The target, a PIN family toxin from a toxin-antitoxin system of the Patescibacteria group: MKTRVVFDTNILVSAIAFGGNPKVCLELAHQKQISAFTSKMILLELVRTLHKKFQWPEDEIQNAVHNITTAATVVIPQMKINVITQDPADNIILEAALESRADYIISGDKKHLLPLKTFQHIPIVSATKFLSALD

The starting binder, a nanobody: EVQLVESGGGLVQAGGSLRLSCAASGFIERIIYETWYRQAPGKEREWVAAILRSGITVYADSVKGRFTISRDNSKNTVYLQMNSLKPEDTAVYYCNVYEEDEYGRENQYWGQGTQVTVSS

Here is the predicted structure of the unmutated complex.
């Protein structure tokens, strides 16, 4: 039985654009050693970030989305989550995690997601902590 | 205090094999994973392979089936066995170690690199 994970948007950006621990996590998903899940709203936030913050051309952004969707299953969350009022985009991560029955939320968000530590018994961990816990 | 030294690079004909080594000196508290990267002239550094503390290995698509990463804990050394080498494998190969220290901080170490040249 494979470990089920959801990546926050910043982890996906890091994996695609920079590498490091996030890239290792994404490659585990590509190789089917973990089961990764995402949602349309997470992918839209990724697109917005790559376009607005990193100024990527549209074809490179489309390649990034294709890369993620080949590694991860797209779910359709049925519930709205309003736990993080300061940053509604972080609730989108929690929504996908609940829908996919994730075992881990992998996040780089030291301000909102990581301080929660868990959401409905789902651990929220850094890429580094996830990799050290994976057996 | 931690030093990584790569060795085993050289010139080889296409179809040949090389084994790279990355020996670590000094104390590493908790290795999270060890990684090989490579950088060809005029290109950005690219990830090649990783081995996690658990022994799980992952590979870039361009090297799957040809390269094998392994670790010998008794020698504190990571290997990259490179078979069926192609001219496009020509690059400087770097090893990299991620650790978590006793304070929970992430540390990263890089070697100096070893040149691999594959002639056609």
């Amino acid at each position: 039985m494979k470990t089920r994970v959801v990546f926050d948007t910043n982890i996906l950006v890091s994996a695609i654009a920079f590498g490091g621990n996030p890239k290792v996590c994404l490659e585990l998903a590509h190789q089917k050693q973990i089961s990764a899940f995402t949602s349309k709203m997470i992918l839209l936030e990724l697109v917005r970030t790559l376009h607005k913050k990193f100024q990527w051309p549209e074809d490179e952004i489309q390649n990034a989305v294709h890369n993620i969707t080949t590694a991860a299953t797209v779910v359709i969350p049925q519930m709205k989550i309003n736990v993080i009022t300061q940053d509604p985009a972080d609730n989108i991560i929690l929504e996908a995690a609940l829908e996919s029955r994730a075992d881990y939320i992998i996040s780089g968000d030291k301000k909102h997601l990581l301080p929660l530590k868990t959401f409905q018994h789902i651990p929220i961990v850094s890429a580094t902590k996830f990799l050290s816990a994976l057996d | 205090e931690v030093q990584l030294v790569e060795s085993g690079g050289g010139l080889v004909q296409a179809g040949g094999s090389l084994r790279l080594s990355c020996a670590a000196s000094g104390f590493i508290e908790r290795i999270i994973y060890e990684t090989w990267y490579r950088q060809a002239p005029g290109k950005e550094r690219e990830w090649v392979a990783a081995i996690l503390r658990s022994g799980i290995t992952v590979y870039a698509d361009s090297v799957k089936g040809r390269f094998t990463i392994s670790r010998d804990n008794s020698k504190n050394t990571v290997y990259l066995q490179m078979n069926s080498l192609k001219p496009e494998d020509t690059a400087v190969y770097y090893c990299n170690v991620y650790e978590e220290d006793e304070y929970g901080r992430e540390n990263q170490y890089w070697g100096q690199g070893t040149q691999v040249t594959v002639s056609s």

The site centered on two largely helical stretches of the target, one from Gly20 to Gln33, the other from Thr128 to Asp135. Between them they offered a greasy patch (Val24, Leu28, Leu131 and Leu134) amid polar residues such as Asn21, Glu27 and Gln31. Every structure and binding outcome here is an in silico prediction from a model, not a measurement. Residues are numbered sequentially along each chain, without an antibody numbering scheme, and all mutations are in the nanobody.

## Mutant 1: Val58Leu and Glu100Leu

In CDR2, Val58 rested against the target's Leu28 and Gln31, while Glu100 in CDR3 formed a salt bridge with its Lys129. The double mutant was predicted to bind more tightly and became the working design.

Leu58 kept both contacts and added the target's Glu27, and Leu100 settled against its Thr128. The salt bridge went, as did the binder's Ile32 contact with Leu131 and its Tyr33 hydrogen bond to the Asn21 backbone. Extra nonpolar packing may have outweighed these losses, though neither mutation can be credited alone.

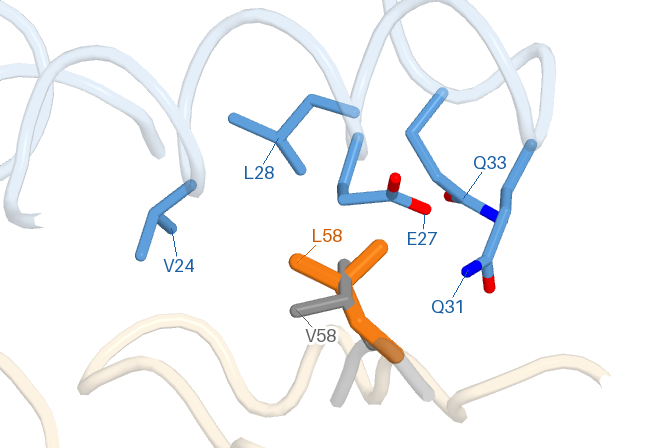
Val58Leu beside the target's Glu27, Leu28 and Gln31, with the old side chain gray, the new one orange and target residues blue. Throughout, dashed lines are the polar contacts of just the one model drawn; a bond that most other predictions lack is treated as absent in the text.

## Mutant 2: Tyr33Phe, Leu58Asn and Tyr98Thr

Tyr33 in CDR1 hydrogen-bonded to the target's Asn21 and lay on its Val24 and Leu131. Tyr98 in CDR3 also leaned on Asn21, and Leu58 covered Glu27, Leu28 and Gln31. By the model, this mutant was far less likely to bind.

No reliable pose emerged. Removing Tyr33's hydroxyl, making position 58 polar or shrinking position 98 could each have hurt.

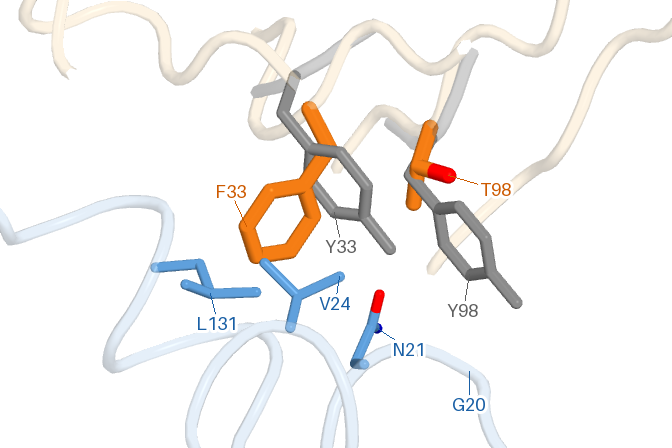
Tyr33Phe and Tyr98Thr, overlaid on the working design's pose, near the target's Asn21, Val24 and Leu131.

## Mutant 3: Ser54Asn

Ser54 in CDR2 touched the target's Asp135. Swapping it for asparagine left predicted binding essentially unchanged, so the serine stayed.

Asn54 reached Leu134 as well as Asp135. A light extra touch at the end of the target's chain was apparently worth little.

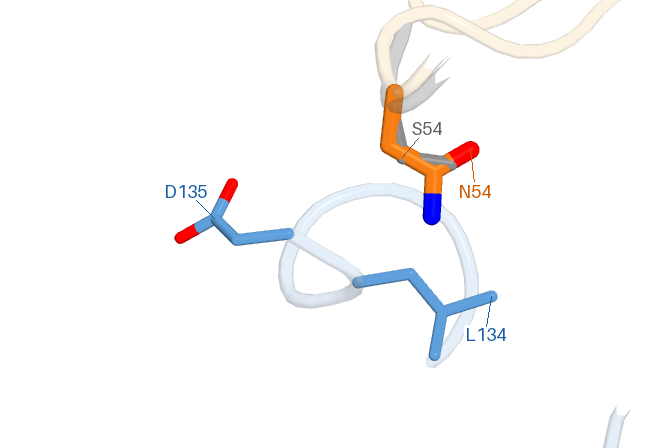
Ser54Asn next to the target's Leu134 and Asp135.

## Mutant 4: Leu52Met and Leu58Lys

Both CDR2 leucines pressed on the target's Leu28, with Leu58 also meeting Glu27 and Gln31. Replacing them was predicted to destabilize the complex severely.

The model could not place this mutant with confidence. Lysine might in principle pair with Glu27, but it would also bring a charge against Leu28, and flexible methionine may have fitted less snugly than leucine.

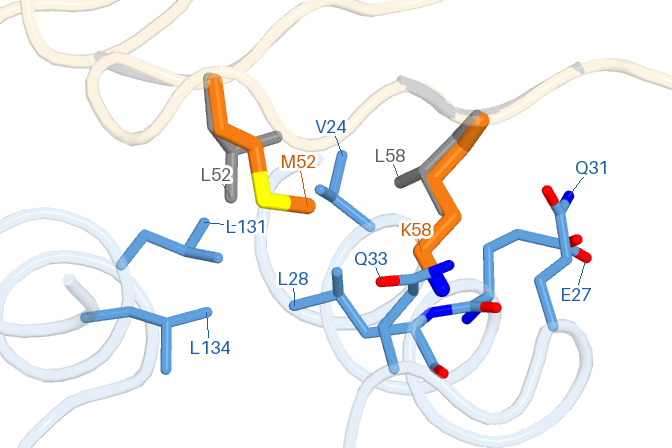
Leu58Lys and Leu52Met, superimposed on the working design's pose, around the target's Glu27, Leu28 and Gln31.

## Mutant 5: Leu52Val and Tyr98Thr

Leu52 sat on the target's Leu28, and Tyr98 on its Asn21. With both shortened, the nanobody was predicted to bind much more weakly.

Its pose was uncertain. Valine may have fallen short of Leu28, but Tyr98Thr also featured in mutant 2 and could have been responsible.

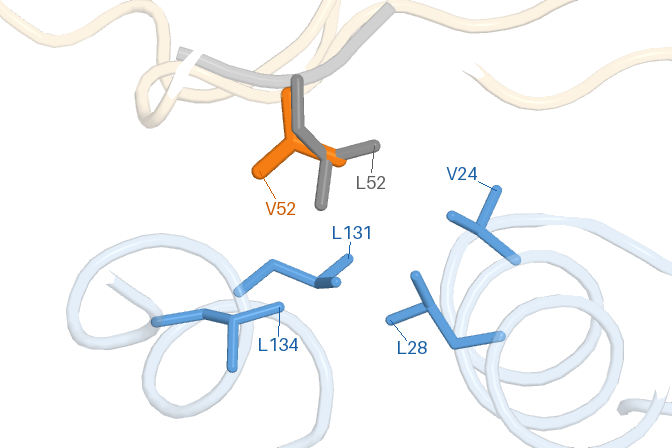
Leu52Val facing the target's Val24, Leu28, Leu131 and Leu134.

## Mutant 6: Ile32Tyr, Ile56Leu and Thr57Ile

Ile32 in CDR1 contacted the target's Ser132. In CDR2, Ile56 lay against the target's Gln33 and Leu134, and Thr57 just grazed its Gln31. The three mutations made binding far less likely in the model.

There was no dependable structure to inspect. Tyrosine may have been too bulky beside Ser132, or the CDR2 changes may have disturbed that loop.

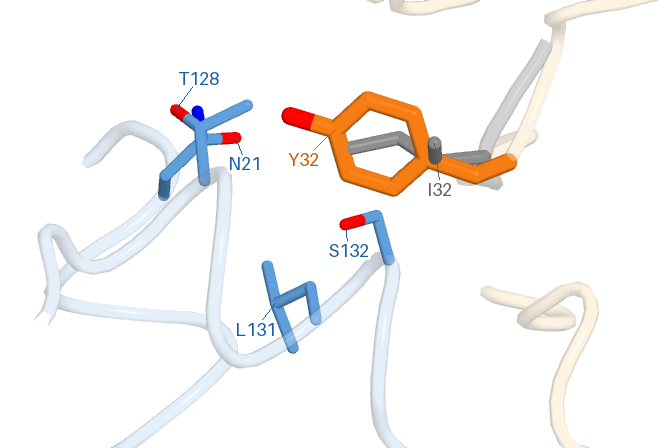
Ile32Tyr, laid onto the working design's pose, near the target's Thr128, Leu131 and Ser132.

## Mutant 7: Leu58Ala

Leu58 spanned the target's Glu27, Leu28 and Gln31. Trimming it to alanine was predicted to weaken binding.

The pose became uncertain too. This single mutation showed that the side chain mattered to the prediction, probably because a methyl group cannot cover the same stretch of helix.

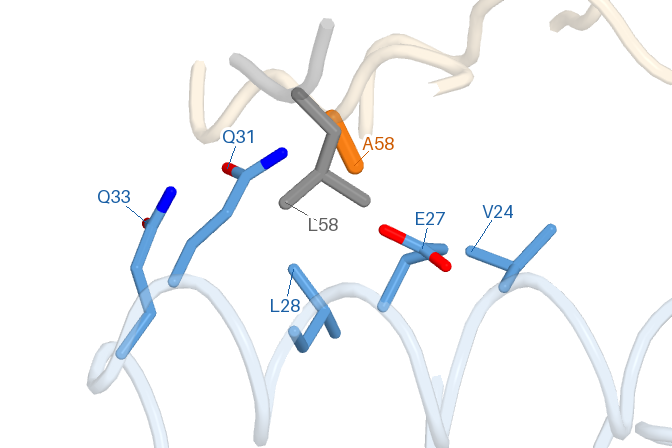
Leu58Ala opposite the target's Glu27, Leu28 and Gln31.

## Mutant 8: Leu52Asp, Leu58Val and Leu100Asn

Leu52 and Leu58 shared the target's Leu28, and Leu100 touched its Thr128. The model judged the complex far less stable with all three replaced.

It found no convincing arrangement. Val58 had been compatible with the starting pose, so suspicion falls more on the other two, especially aspartate, whose charge would be costly to bury against a leucine.

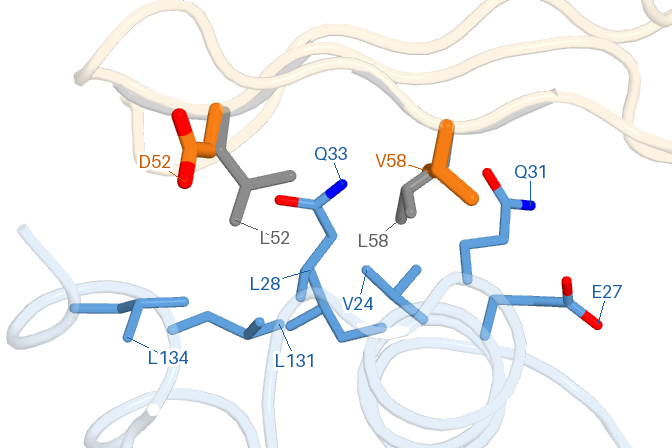
Leu58Val and Leu52Asp, overlaid on the working design's pose, near the target's Val24, Glu27, Leu28 and Gln31.

## Mutant 9: Ile32Thr and Tyr59Met

Ile32 rested on the target's Ser132, and Tyr59 in CDR2 hydrogen-bonded through its backbone to Gln31. Predicted binding fell sharply.

No pose could be trusted. Threonine offers less nonpolar surface than isoleucine, and although methionine retains the backbone groups, the tyrosine ring may have helped hold them in place.

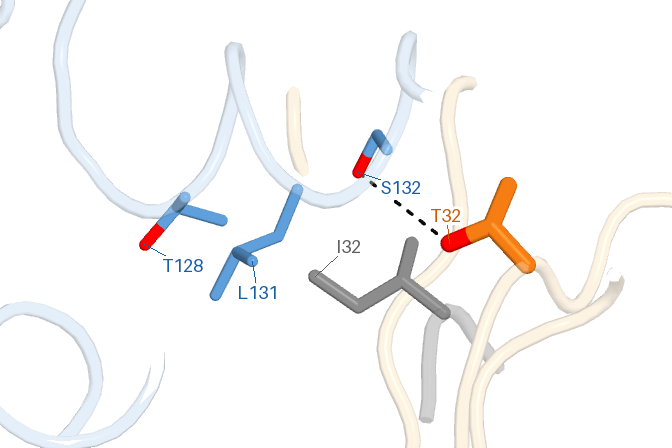
Ile32Thr beside the target's Thr128, Leu131 and Ser132.

## Mutant 10: Arg53Lys, Leu58Met and Glu106Asp

Arg53 in CDR2 brushed the target's Ser132, Leu58 lay along Glu27, Leu28 and Gln31, and Glu106 in CDR3 hydrogen-bonded to Thr128. This combination was predicted to bind far more weakly.

The model gave no firm pose, leaving the cause open. Each swap was conservative, but keeping charge or greasiness does not preserve reach and shape.

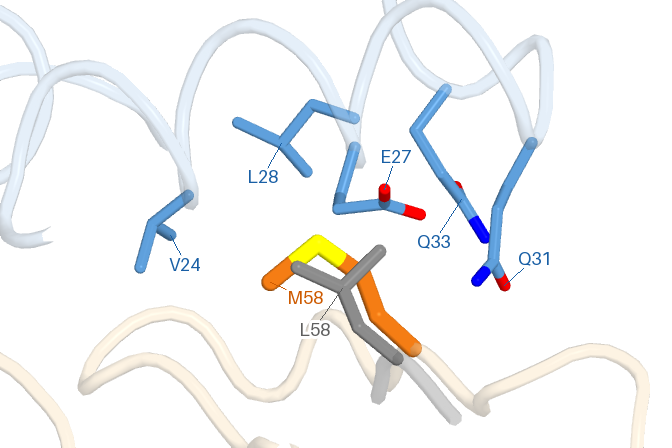
Leu58Met alongside the target's Glu27, Leu28 and Gln31.

## Mutant 11: Ile32Leu and Ser54Asn

Ile32 met the target's Ser132, and Ser54 its Asp135. Together the mutations were predicted to stabilize the complex, and both entered the working design.

Leu32 still touched Ser132, Asn54 added Leu134, and the binder's Ile56 gained a contact with the target's Leu28. Since Ser54Asn alone had been neutral, the gain probably came from Leu32 or from the pairing. Leucine's different branching may have let the loops seat better.

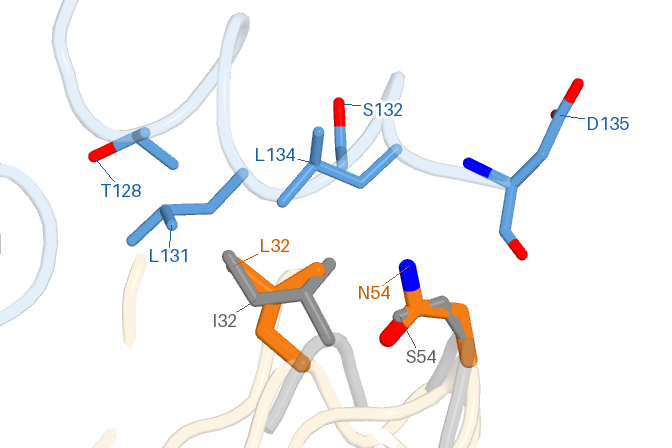
Ile32Leu and Ser54Asn near the target's Ser132, Leu134 and Asp135.

## Mutant 12: Arg30Tyr and Arg53Ile

In the updated working design, Arg30 in CDR1 and Arg53 in CDR2 each hydrogen-bonded to the backbone of the target's Ser132. Without them, the nanobody was much less likely to bind, by the model.

Tyr30 merely leaned on Ser132, and Ile53 made no lasting contact. Arginine is a long hydrogen-bond donor, well suited to exposed carbonyls at a helix end, and losing both bonds plausibly explains the drop.

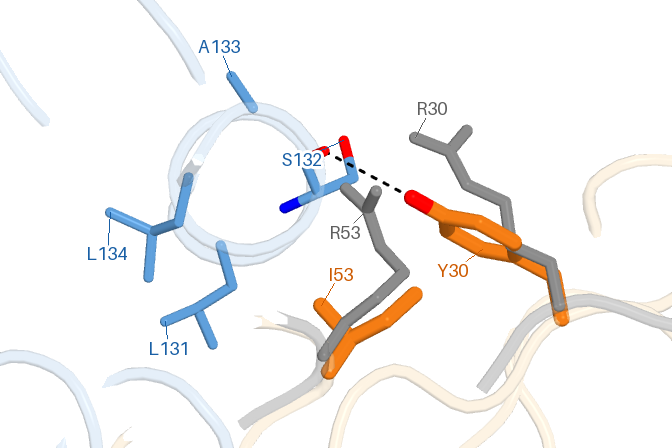
Arg53Ile and Arg30Tyr around the target's Ser132 and its neighbors.

## Mutant 13: Ile28Leu, Tyr98Asn and Glu106Asn

Ile28 in CDR1 had no consistent contact with the target. Tyr98 packed against and hydrogen-bonded to the target's Asn21, and Glu106 did likewise with Thr128. Tighter binding was predicted, and all three mutations were carried forward.

The binder's new Leu28 stayed off the interface, Asn98 only skimmed Asn21, and Asn106 lightly touched Asn21 and Thr128. With two hydrogen bonds gone, the contacts do not explain the gain.

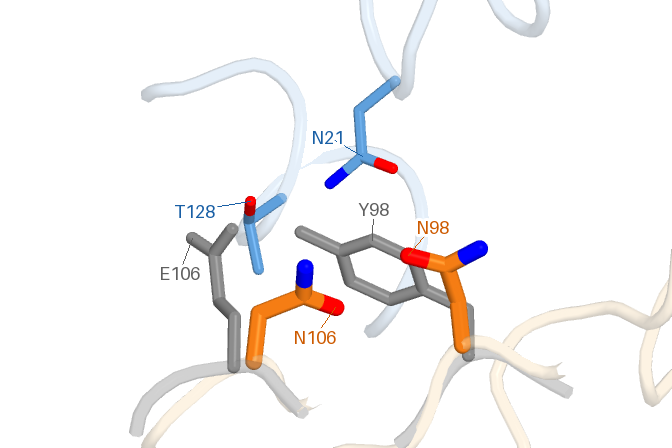
Glu106Asn and Tyr98Asn near the target's Asn21 and Thr128.

## Mutant 14: Tyr33Lys

Tyr33 hydrogen-bonded to the target's Asn21 and packed against Asn21, Val24 and Leu131. Lysine here was predicted to destabilize the complex greatly.

Lys33 kept a hydrogen bond to Asn21 and still touched Val24, but lost Leu131. The bond alone was evidently not enough. The broad ring probably bridged the two helices in a way that a thin, charged chain could not.

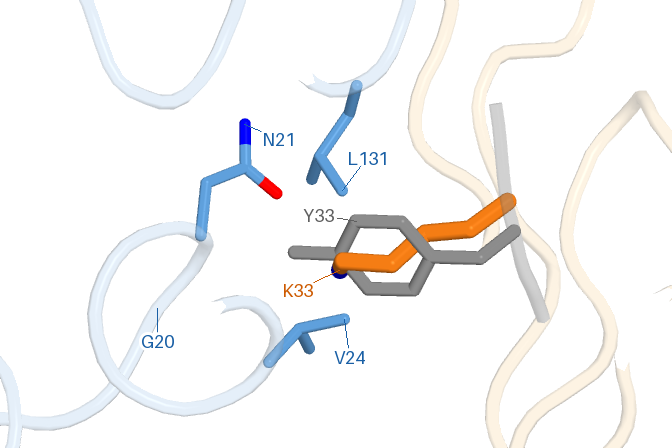
Tyr33Lys among the target's Asn21, Val24 and Leu131.

## Mutant 15: Tyr33Leu, Asn54Phe and Asn106Thr

Tyr33 linked the target's Asn21, Val24 and Leu131. Asn54 only grazed Leu134 and Asp135, as Asn106 did Asn21 and Thr128. The model rated this mutant far less likely to bind.

Its placement was unreliable. Leucine lacks both the ring and the hydroxyl of Tyr33, making it a likely cause, though the other mutations may have contributed.

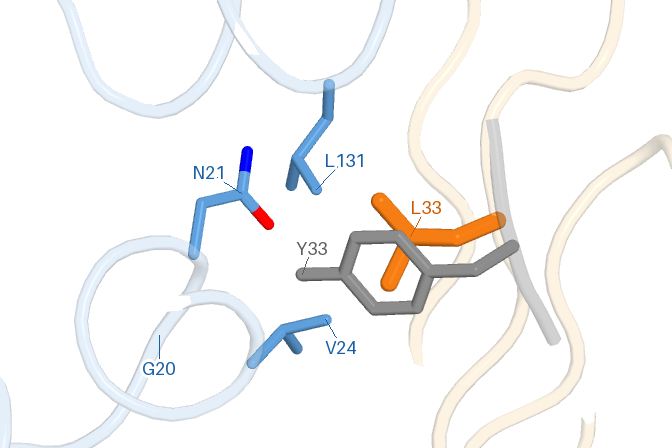
Tyr33Leu close to the target's Asn21, Val24 and Leu131.

## Mutant 16: Gln108Asn

Gln108 in CDR3 made no steady contact with the target. Shortening it to asparagine was predicted to tighten binding, and this became the working design.

Asn108 did not engage the target either, but the binder's Asn98 gained a hydrogen bond to Asn21. The effect was presumably indirect, perhaps a small shift in CDR3.

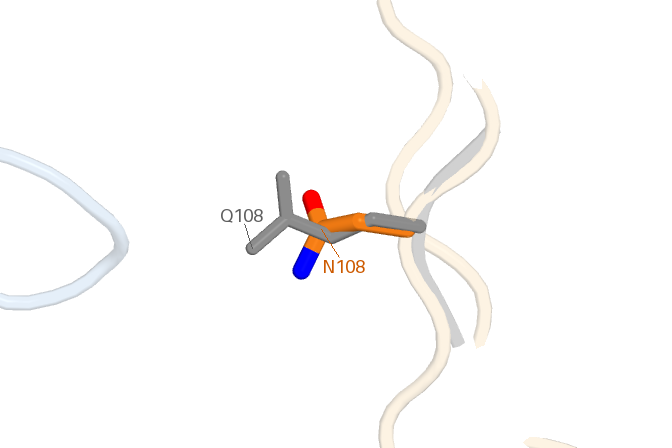
Gln108Asn, with no target residue near enough to be drawn.

## Mutant 17: Arg30Met and Leu32His

Arg30 hydrogen-bonded to the backbone of the target's Ser132, and Leu32 packed against the same residue. A large loss of binding was predicted, so neither mutation was kept.

The model settled on no clear pose. Methionine cannot donate arginine's hydrogen bond, and histidine put a polar ring where an aliphatic chain had fitted. Either could account for the result.

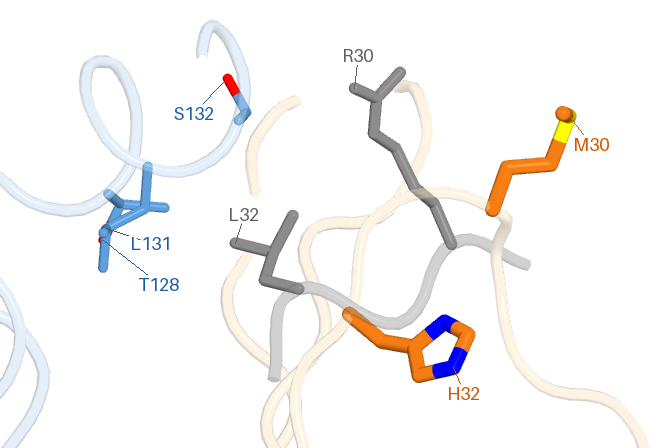
Leu32His and Arg30Met, superimposed on the working design's pose, near the target's Thr128, Leu131 and Ser132.

## What the target wants

Mutant 16 was the best design overall, predicted with a confident interface and to bind far more tightly than the start. It carried Ile28Leu, Ile32Leu, Ser54Asn, Val58Leu, Tyr98Asn, Glu100Leu, Glu106Asn and Gln108Asn.

Its sequence: EVQLVESGGGLVQAGGSLRLSCAASGFLERILYETWYRQAPGKEREWVAAILRNGITLYADSVKGRFTISRDNSKNTVYLQMNSLKPEDTAVYYCNVNELDEYGRNNNYWGQGTQVTVSS

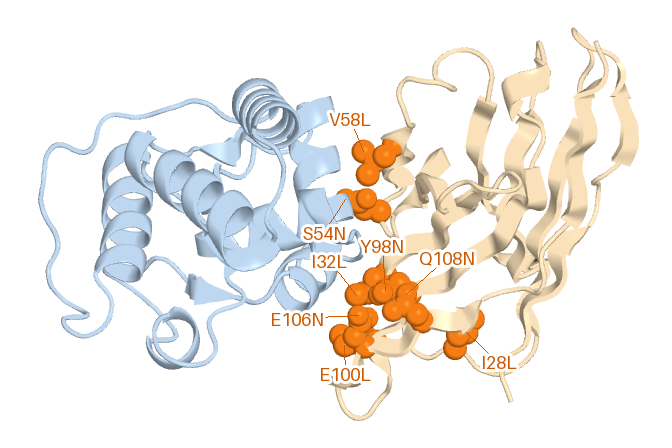
The final complex, with the target pale blue, the binder pale orange and side chains that differ from the start as orange spheres.

The predictions favor a nonpolar center. The binder's Leu52, Ile56 and Leu58 gathered around the target's Leu28, with the framework's Trp47 against Lys23 and Glu27. Binder position 33 favored tyrosine, which both covered Val24 and Leu131 and hydrogen-bonded to Asn21. Single mutations support Tyr33 and Leu58 most directly, while the other contact preferences rest largely on combined changes.

Around that center, the predictions favor arginine at binder position 30 for the Ser132 backbone, leucine at 32 beside it, and small amides at 98 and 106, both of which ended up hydrogen-bonded to the target's Asn21. They argue against replacing Tyr33, making the CDR2 leucines small, polar or charged, putting rings or polar side chains at 32, and removing Arg30 and Arg53 together.